Engineer: The target is a cupin from Streptomyces, with this sequence: MFRLLRSTGTPSSPTGSRELCAWRGEIPAGTRAPAHTVNREEIFHLLSGELLITLEGTTHRVTAGDTVIINPGATLAVENPATEVAVSWVTTSRGLEATLADGTRVVPPWAN

The starting minibinder is: HLTVEELIDNALPEISQAVVDVVAKYKKPKDISKVLKKRVEKILDRIVGADKGLIVKVVAVTKDLILINITDRDGNFYNLPYVPQD

A model of the two together, with the target as the first chain:
């Protein structure tokens, strides 16, 4: 059985960035996203709520105002164990692809 | 009165049921992707409105993730990641 995790976003700029992509991600309470590896640097800036972000096996508690930098090639997993939605601003370079644990590549349209 | 996002929220229970139904009936990721895309499009056309110009993409179908992306005319996107329970 599958349960819904959810995030929403808008493109970062009405002026149309050429090299960077940014979006506002909403991560519902109780979310536990699958671990994946990214091919680009990602920056998560938490605007509200809290997240547990596991980077290369080390878990970090992230709260509003915190910034997390994900290096290319790093494996990350994101979880919202709290009771409220977590809102973040996410930035990466165009061309971001995620690789899931089984080797499947996911090419997010919002980052390409 | 309702925004596109609020209308998509109203559709979520039916979209979630479609994921359950399609995954239960089909084995091949390509078949799941095709059938799921069509079902989600029909749900959104009915609940949100075909005139809203929503574009549905099934971005991933794996044992650990089904990812549906919905994009509106303004470039706003709505991601529906589905993960296995238990």

Analyst: All structures and binding changes here come from a computational model, not from measurement.

Engineer: The first round changes the binder's V to E at position 35. What happens?

Analyst: Predicted binding is about the same, so the starting design remains the parent sequence. Position 35 lies in the second helix, and neither side chain makes steady contact with the target, which probably explains why the new charge matters so little.

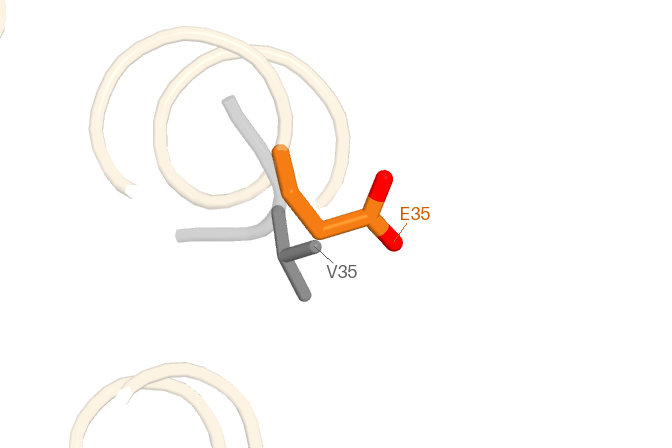
V to E at binder position 35, with the old side chain gray and the new one orange; target residues, blue in close-ups, are too distant to appear here. Throughout, dashed lines are the polar contacts of just the one model drawn; the text follows the consensus of the predictions, so the two can differ.

Engineer: What about N to G at position 79?

Analyst: The predicted effect is positive, and G79 joins the parent sequence. This position in the binder's third strand keeps its backbone hydrogen bond to target S7 but gives up side-chain contact with target W110. Elsewhere, binder T62, D64 and L65 gain contacts with target L100, P34 and V106, respectively. Glycine may let the strand settle into a spot with little room for a side chain.

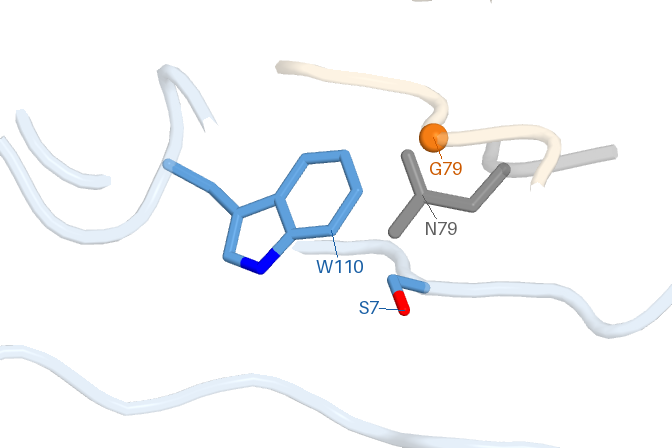
N to G at position 79, beside target S7 and W110.

Engineer: And D to F at position 74 with L to P at position 80?

Analyst: The pair underperforms badly in silico and is dropped. Binder D74 is a loop residue without steady target contact, while L80 rests against target L4. The variant cannot be placed reliably on the target. Proline may distort the third strand, but neither change is tested alone.

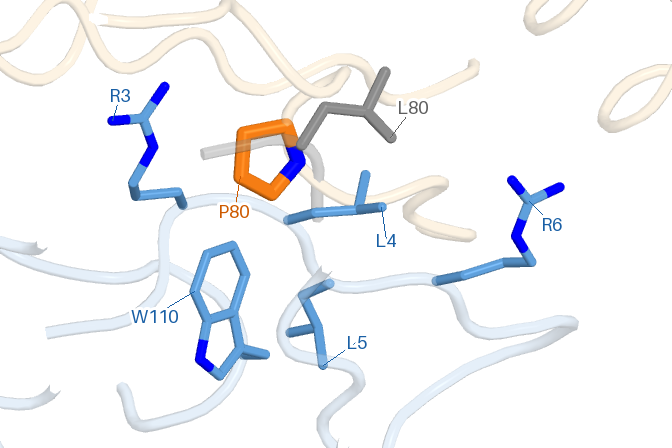
L to P at position 80, with target R3 through R6 and W110.

Engineer: How does Y to I at position 78 fare?

Analyst: Predicted binding is much weaker, so Y78 stays. This third-strand tyrosine only grazes target S7 and T8, and the variant has no dependable binding arrangement. The contacts do not explain so large a loss.

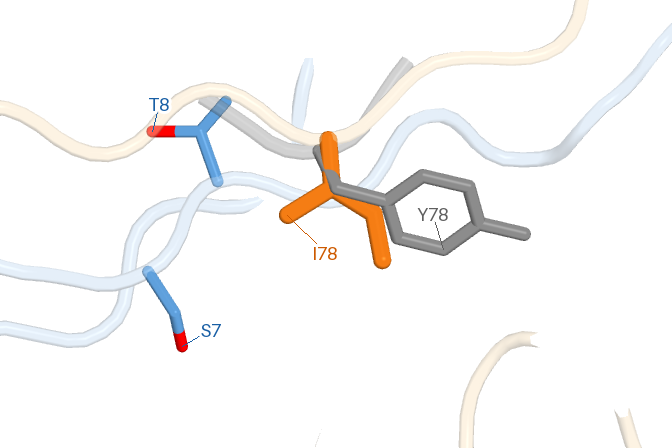
Y to I at position 78, near target S7 and T8.

Engineer: What does V to Q at position 59 do?

Analyst: The predicted effect is neutral, and the parent sequence keeps V59. In the first strand, valine lies against target P109, whereas glutamine hydrogen-bonds to the backbone of target V107. Nearby contacts also shift, and the gains and losses may simply cancel.

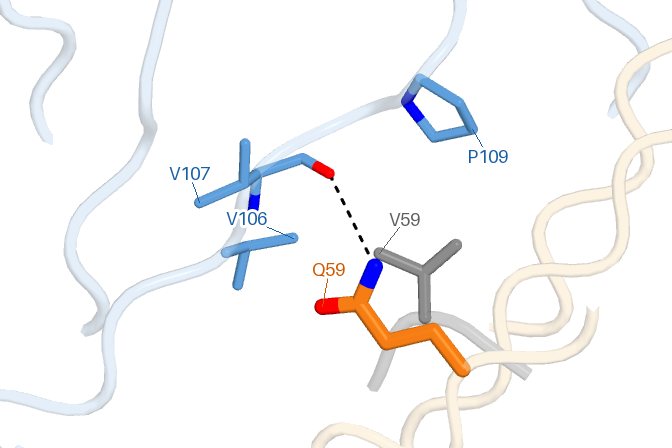
V to Q at position 59, with target V106, V107 and P109.

Engineer: Next come V to L at position 83 and P to Y at position 84. What is the result?

Analyst: This variant is predicted to bind better, and both changes carry forward. Near the end of the third strand, position 83 keeps its backbone bond to target R3, while its side-chain contacts shift from target L5 and P34 to A33 and P34. Binder Y84 covers target M1 as well as the F2 that proline touched, and binder Q85 gains a hydrogen bond to the backbone of target G30. Longer reach and a more regular strand could both help, though this round cannot separate them.

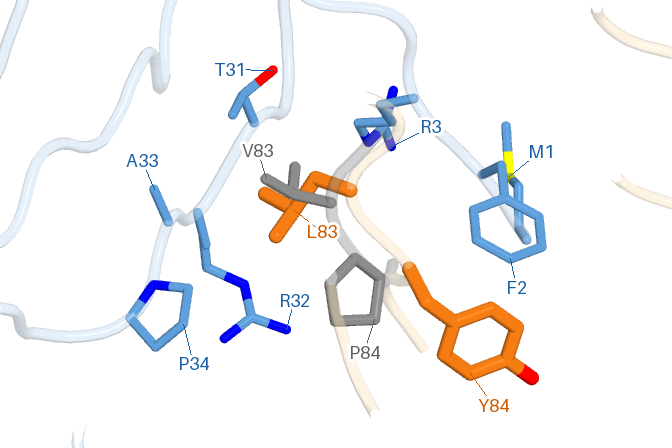
V to L at position 83 and P to Y at position 84, with target M1 through R3 and T31 through P34.

Engineer: What about P to I at position 81?

Analyst: Predicted binding is much stronger, so I81 enters the parent sequence. The backbone bond and packing with target L5 persist, and the side chain trades target R6 for W110. Isoleucine favors strands and offers a branched hydrophobic surface, which plausibly suits this site between a leucine and a tryptophan. Binder K63 also gains a salt bridge to target D102, although binder D64 brings a like charge close to it.

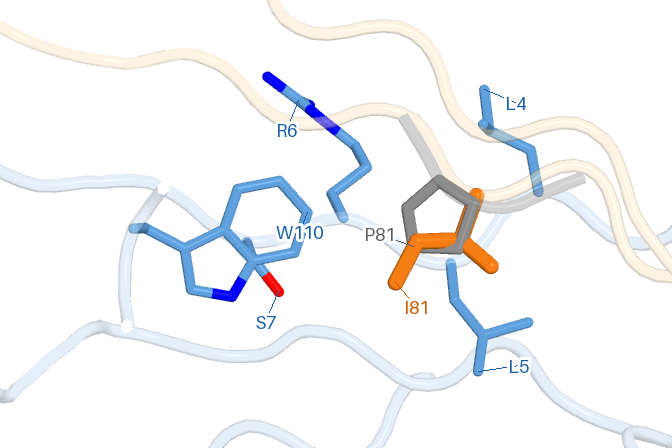
P to I at position 81, with target L4 through S7 and W110.

Engineer: And F to H at position 77 together with Y to I at position 82?

Analyst: The predicted effect is negative, and neither is kept. In the third strand, binder F77 touches target S7 through P11, W23 and W110. Histidine retains the backbone bond to target G9 but lies against only P11, P109 and W110. Binder I82 still meets target F2 and L4, as tyrosine did. Reduced packing by the smaller, more polar ring is a plausible cause, but position 82 may contribute.

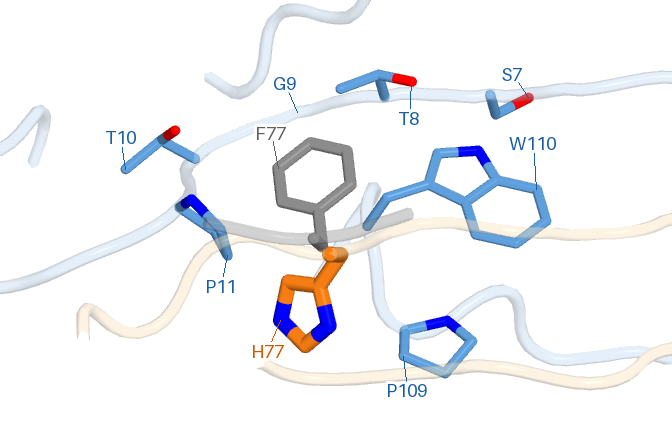
F to H at position 77, with target S7 through P11, P109 and W110.

Engineer: What happens with L to V at position 83?

Analyst: It is expected to reduce affinity sharply, so L83 remains. In the parent sequence, leucine reaches target L5, A33 and P34, and with valine no convincing complex emerges. Shorter reach may matter, but earlier designs did dock with V83, so the penalty seems to depend on the neighboring changes.

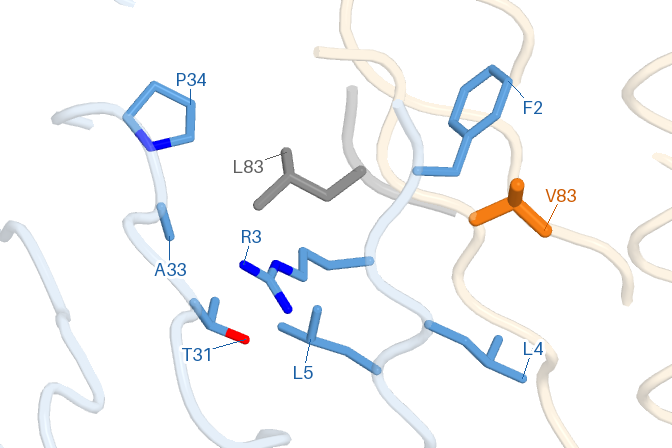
L to V at position 83, overlaid on the earlier design's pose, with target residues including L5, A33 and P34.

Engineer: How about V to K at position 61?

Analyst: The variant is predicted to bind far worse and is set aside. Binder V61, in the first strand, has no steady target contact, and the variant's placement is uncertain, so contacts offer no explanation. A charged side chain might disturb the binder's own packing.

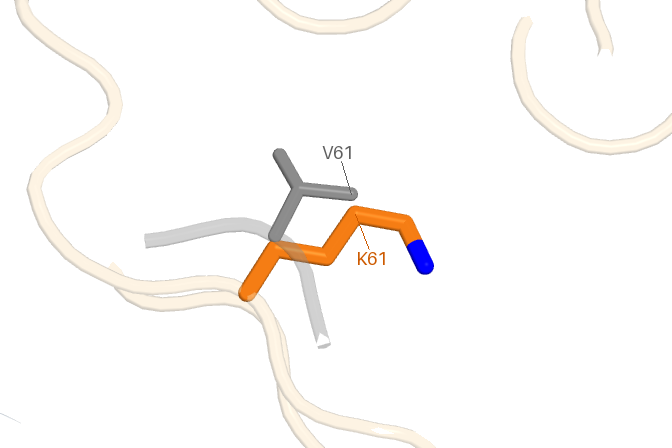
V to K at position 61, overlaid on the earlier design's pose, with no target residue near enough to draw.

Engineer: What does G to T at position 79 give?

Analyst: The predicted effect is strongly negative, and G79 stays. Threonine preserves the backbone bond to target S7 and adds packing against S7 and W110. However, binder F77 loses its contact with target S7, and binder K63 loses its salt bridge. The added bulk probably crowds the strand, so touching more of the target need not mean fitting better.

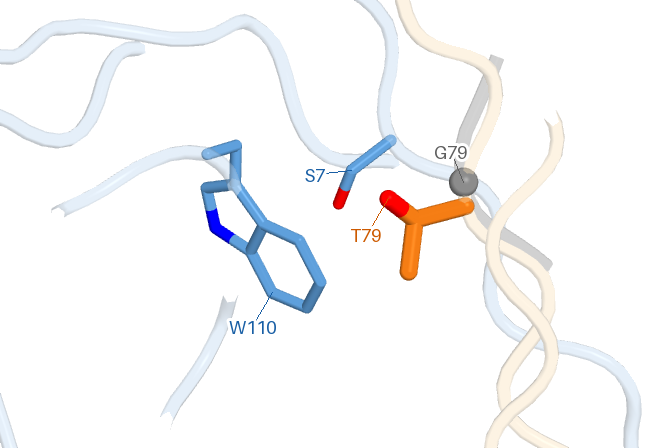
G to T at position 79, beside target S7 and W110.

Engineer: And G to N at position 79 with Y to M at position 82?

Analyst: Together they underperform by a wide margin in silico, leaving the parent sequence unchanged. Asparagine presses against target S7 and W110 and adds a hydrogen bond to the S7 backbone, while binder N69 loses touch with target W110. Methionine keeps tyrosine's contacts with target F2 and L4. Crowding at position 79 would fit the earlier rounds, though methionine's share is unknown.

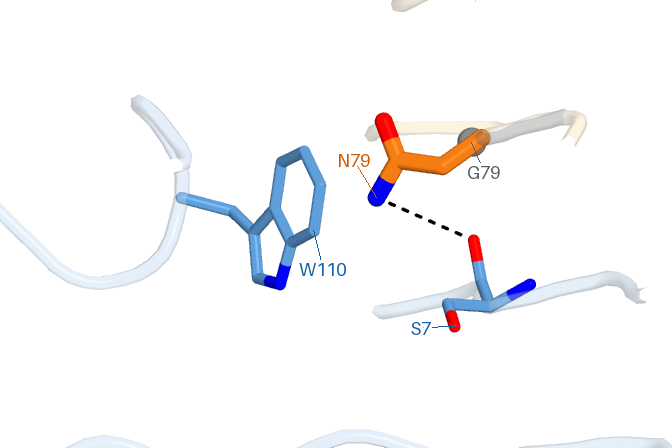
G to N at position 79, with target S7 and W110.

Engineer: What about E to S at position 5 and N to E at position 69?

Analyst: Predicted binding is far weaker, and both are discarded. Binder E5, in the first helix, has no steady target contact in the parent sequence, while N69, in the second strand, sits against target P109 and W110. The variant yields no trustworthy complex. A charge beside those nonpolar rings could be costly, but that change is not isolated.

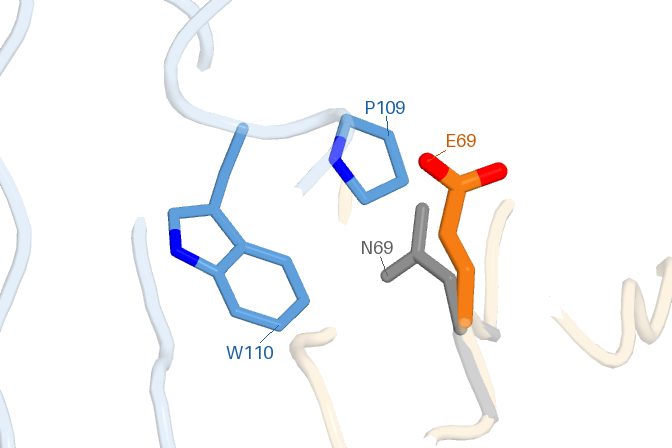
N to E at position 69, overlaid on the earlier design's pose, with target P109 and W110.

Engineer: How does N to F at position 69 do?

Analyst: It is expected to reduce affinity greatly, so N69 is retained. Asparagine's fit against target P109 and W110 gives way to an unresolved binding arrangement. Phenylalanine might seem suited to those rings, but the space may be too tight for it.

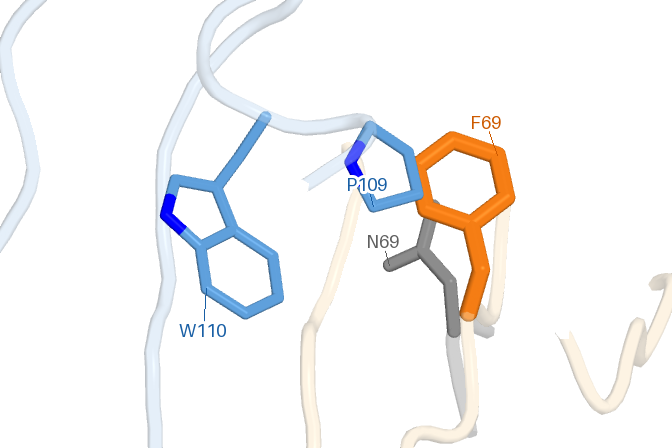
N to F at position 69, near target P109 and W110.

Engineer: Now F to W at position 77 with L to F at position 83?

Analyst: That combination is predicted to bind much worse and is not kept. Both backbone bonds survive. Binder W77 keeps phenylalanine's contacts except target P11, and binder F83 adds target R3, T31 and R32 to leucine's partners. Binder N76 loses its hydrogen bond to target T10. The larger rings may strain the fit at either end of the strand.

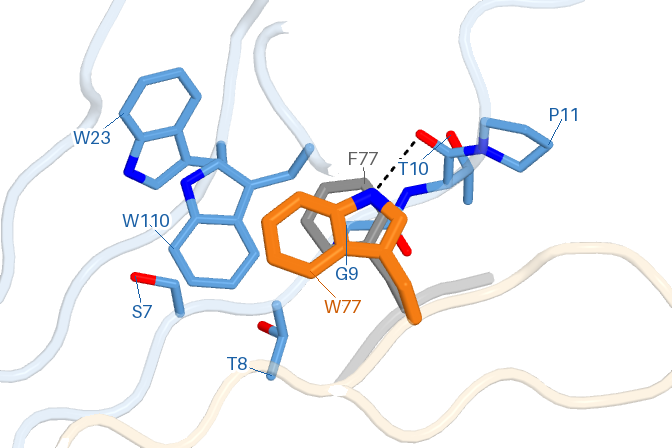
F to W at position 77, with target S7 through P11, W23 and W110.

Engineer: What does L to F at position 83 do alone?

Analyst: It underperforms in silico, so leucine stays. The ring again spreads onto target R3, T31 and R32, but binder Y82 loses target F2 and binder K63 loses its salt bridge, suggesting that the bulk displaces other contacts. The drop is smaller than in the previous round, which implies that W77 added to the damage there.

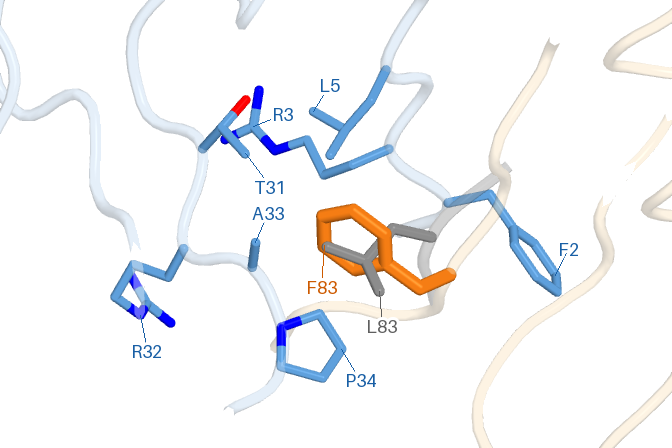
L to F at position 83, with target F2, R3, L5 and T31 through P34.

Engineer: And V to P at position 20 with F to W at position 77?

Analyst: The predicted effect is heavily negative, and neither carries forward. Binder V20 only brushes target F2, whereas F77 makes broad contact around target G9 and W23. The variant's position on the target is unclear. Proline could break the first helix and tryptophan could fit poorly, but their effects cannot be separated.

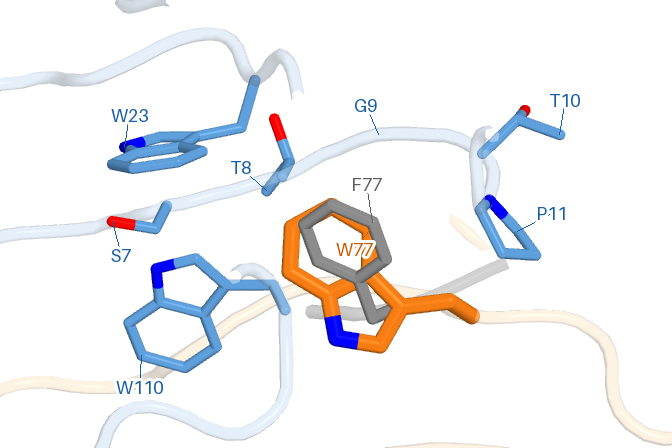
F to W at position 77, overlaid on the earlier design's pose, with target S7 through P11, W23 and W110.

Engineer: What about F to D at position 77?

Analyst: Predicted binding is much weaker, so F77 remains. No reliable complex is found with aspartate. A short, charged side chain is probably a poor substitute for a ring nestled against target P11, W23 and W110.

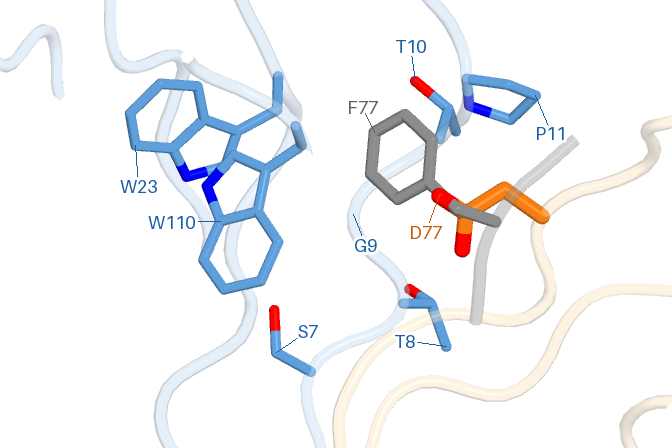
F to D at position 77, with target S7 through P11, W23 and W110.

Engineer: How do L to P at position 67 and Q to I at position 85 fare?

Analyst: They underperform severely in silico and are dropped. Binder L67 rests on target W110, while proline only skims W110 and V106. Binder I85 keeps the backbone bond to target M1 but loses glutamine's hydrogen bonds to the backbone of target G30 and R32. A disturbed second strand, the missing polar bonds, or both could be responsible.

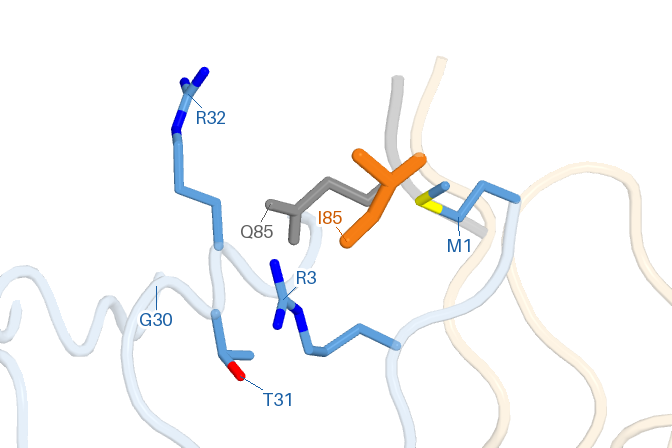
Q to I at position 85, with target M1, R3 and G30 through R32.

Engineer: Which design comes out best overall?

Analyst: The parent sequence from round seven, which is predicted to bind far better than the start. It carries N to G at position 79, P to I at position 81, V to L at position 83 and P to Y at position 84.

Its sequence is: HLTVEELIDNALPEISQAVVDVVAKYKKPKDISKVLKKRVEKILDRIVGADKGLIVKVVAVTKDLILINITDRDGNFYGLIYLYQD

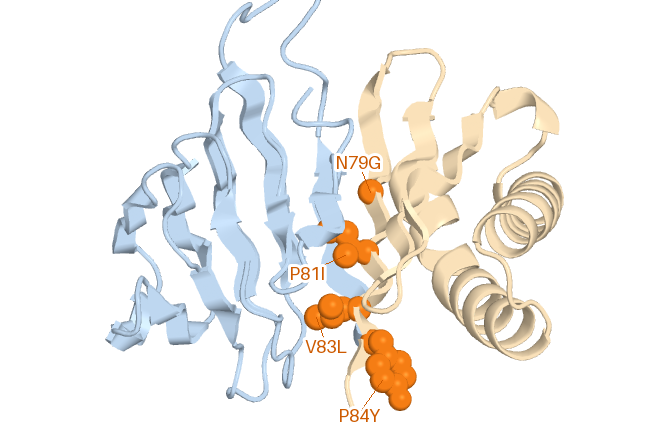
The final complex, with the target pale blue, the binder pale orange and side chains that differ from the start as orange spheres.

Engineer: So what does this target want from a binder?

Analyst: The predictions favor a strand that pairs with the target's N-terminal strand, with backbone bonds from binder positions 77, 79, 81, 83 and 85 to target G9, S7, L5, R3 and M1. Along it, they favor phenylalanine at 77 against target W23 and W110, glycine at 79, isoleucine at 81 against target L5 and W110, and leucine at 83, where both a smaller and a larger side chain fare worse. Binder Y82 and Y84 cover target F2, and binder Q85 bonds to the target loop at G30 and R32, though these three are tested only in paired changes. Beside the strand, binder N69 appears to suit target P109 and W110.

The predictions argue against a side chain at 79, charge or extra bulk at 77 and 69, and replacing binder V61 with lysine or Y78 with isoleucine, despite their scant target contact. Every pair that puts a proline into a helix or strand also fares badly. Overall, they favor side chains sized to their sites over those that merely add contacts.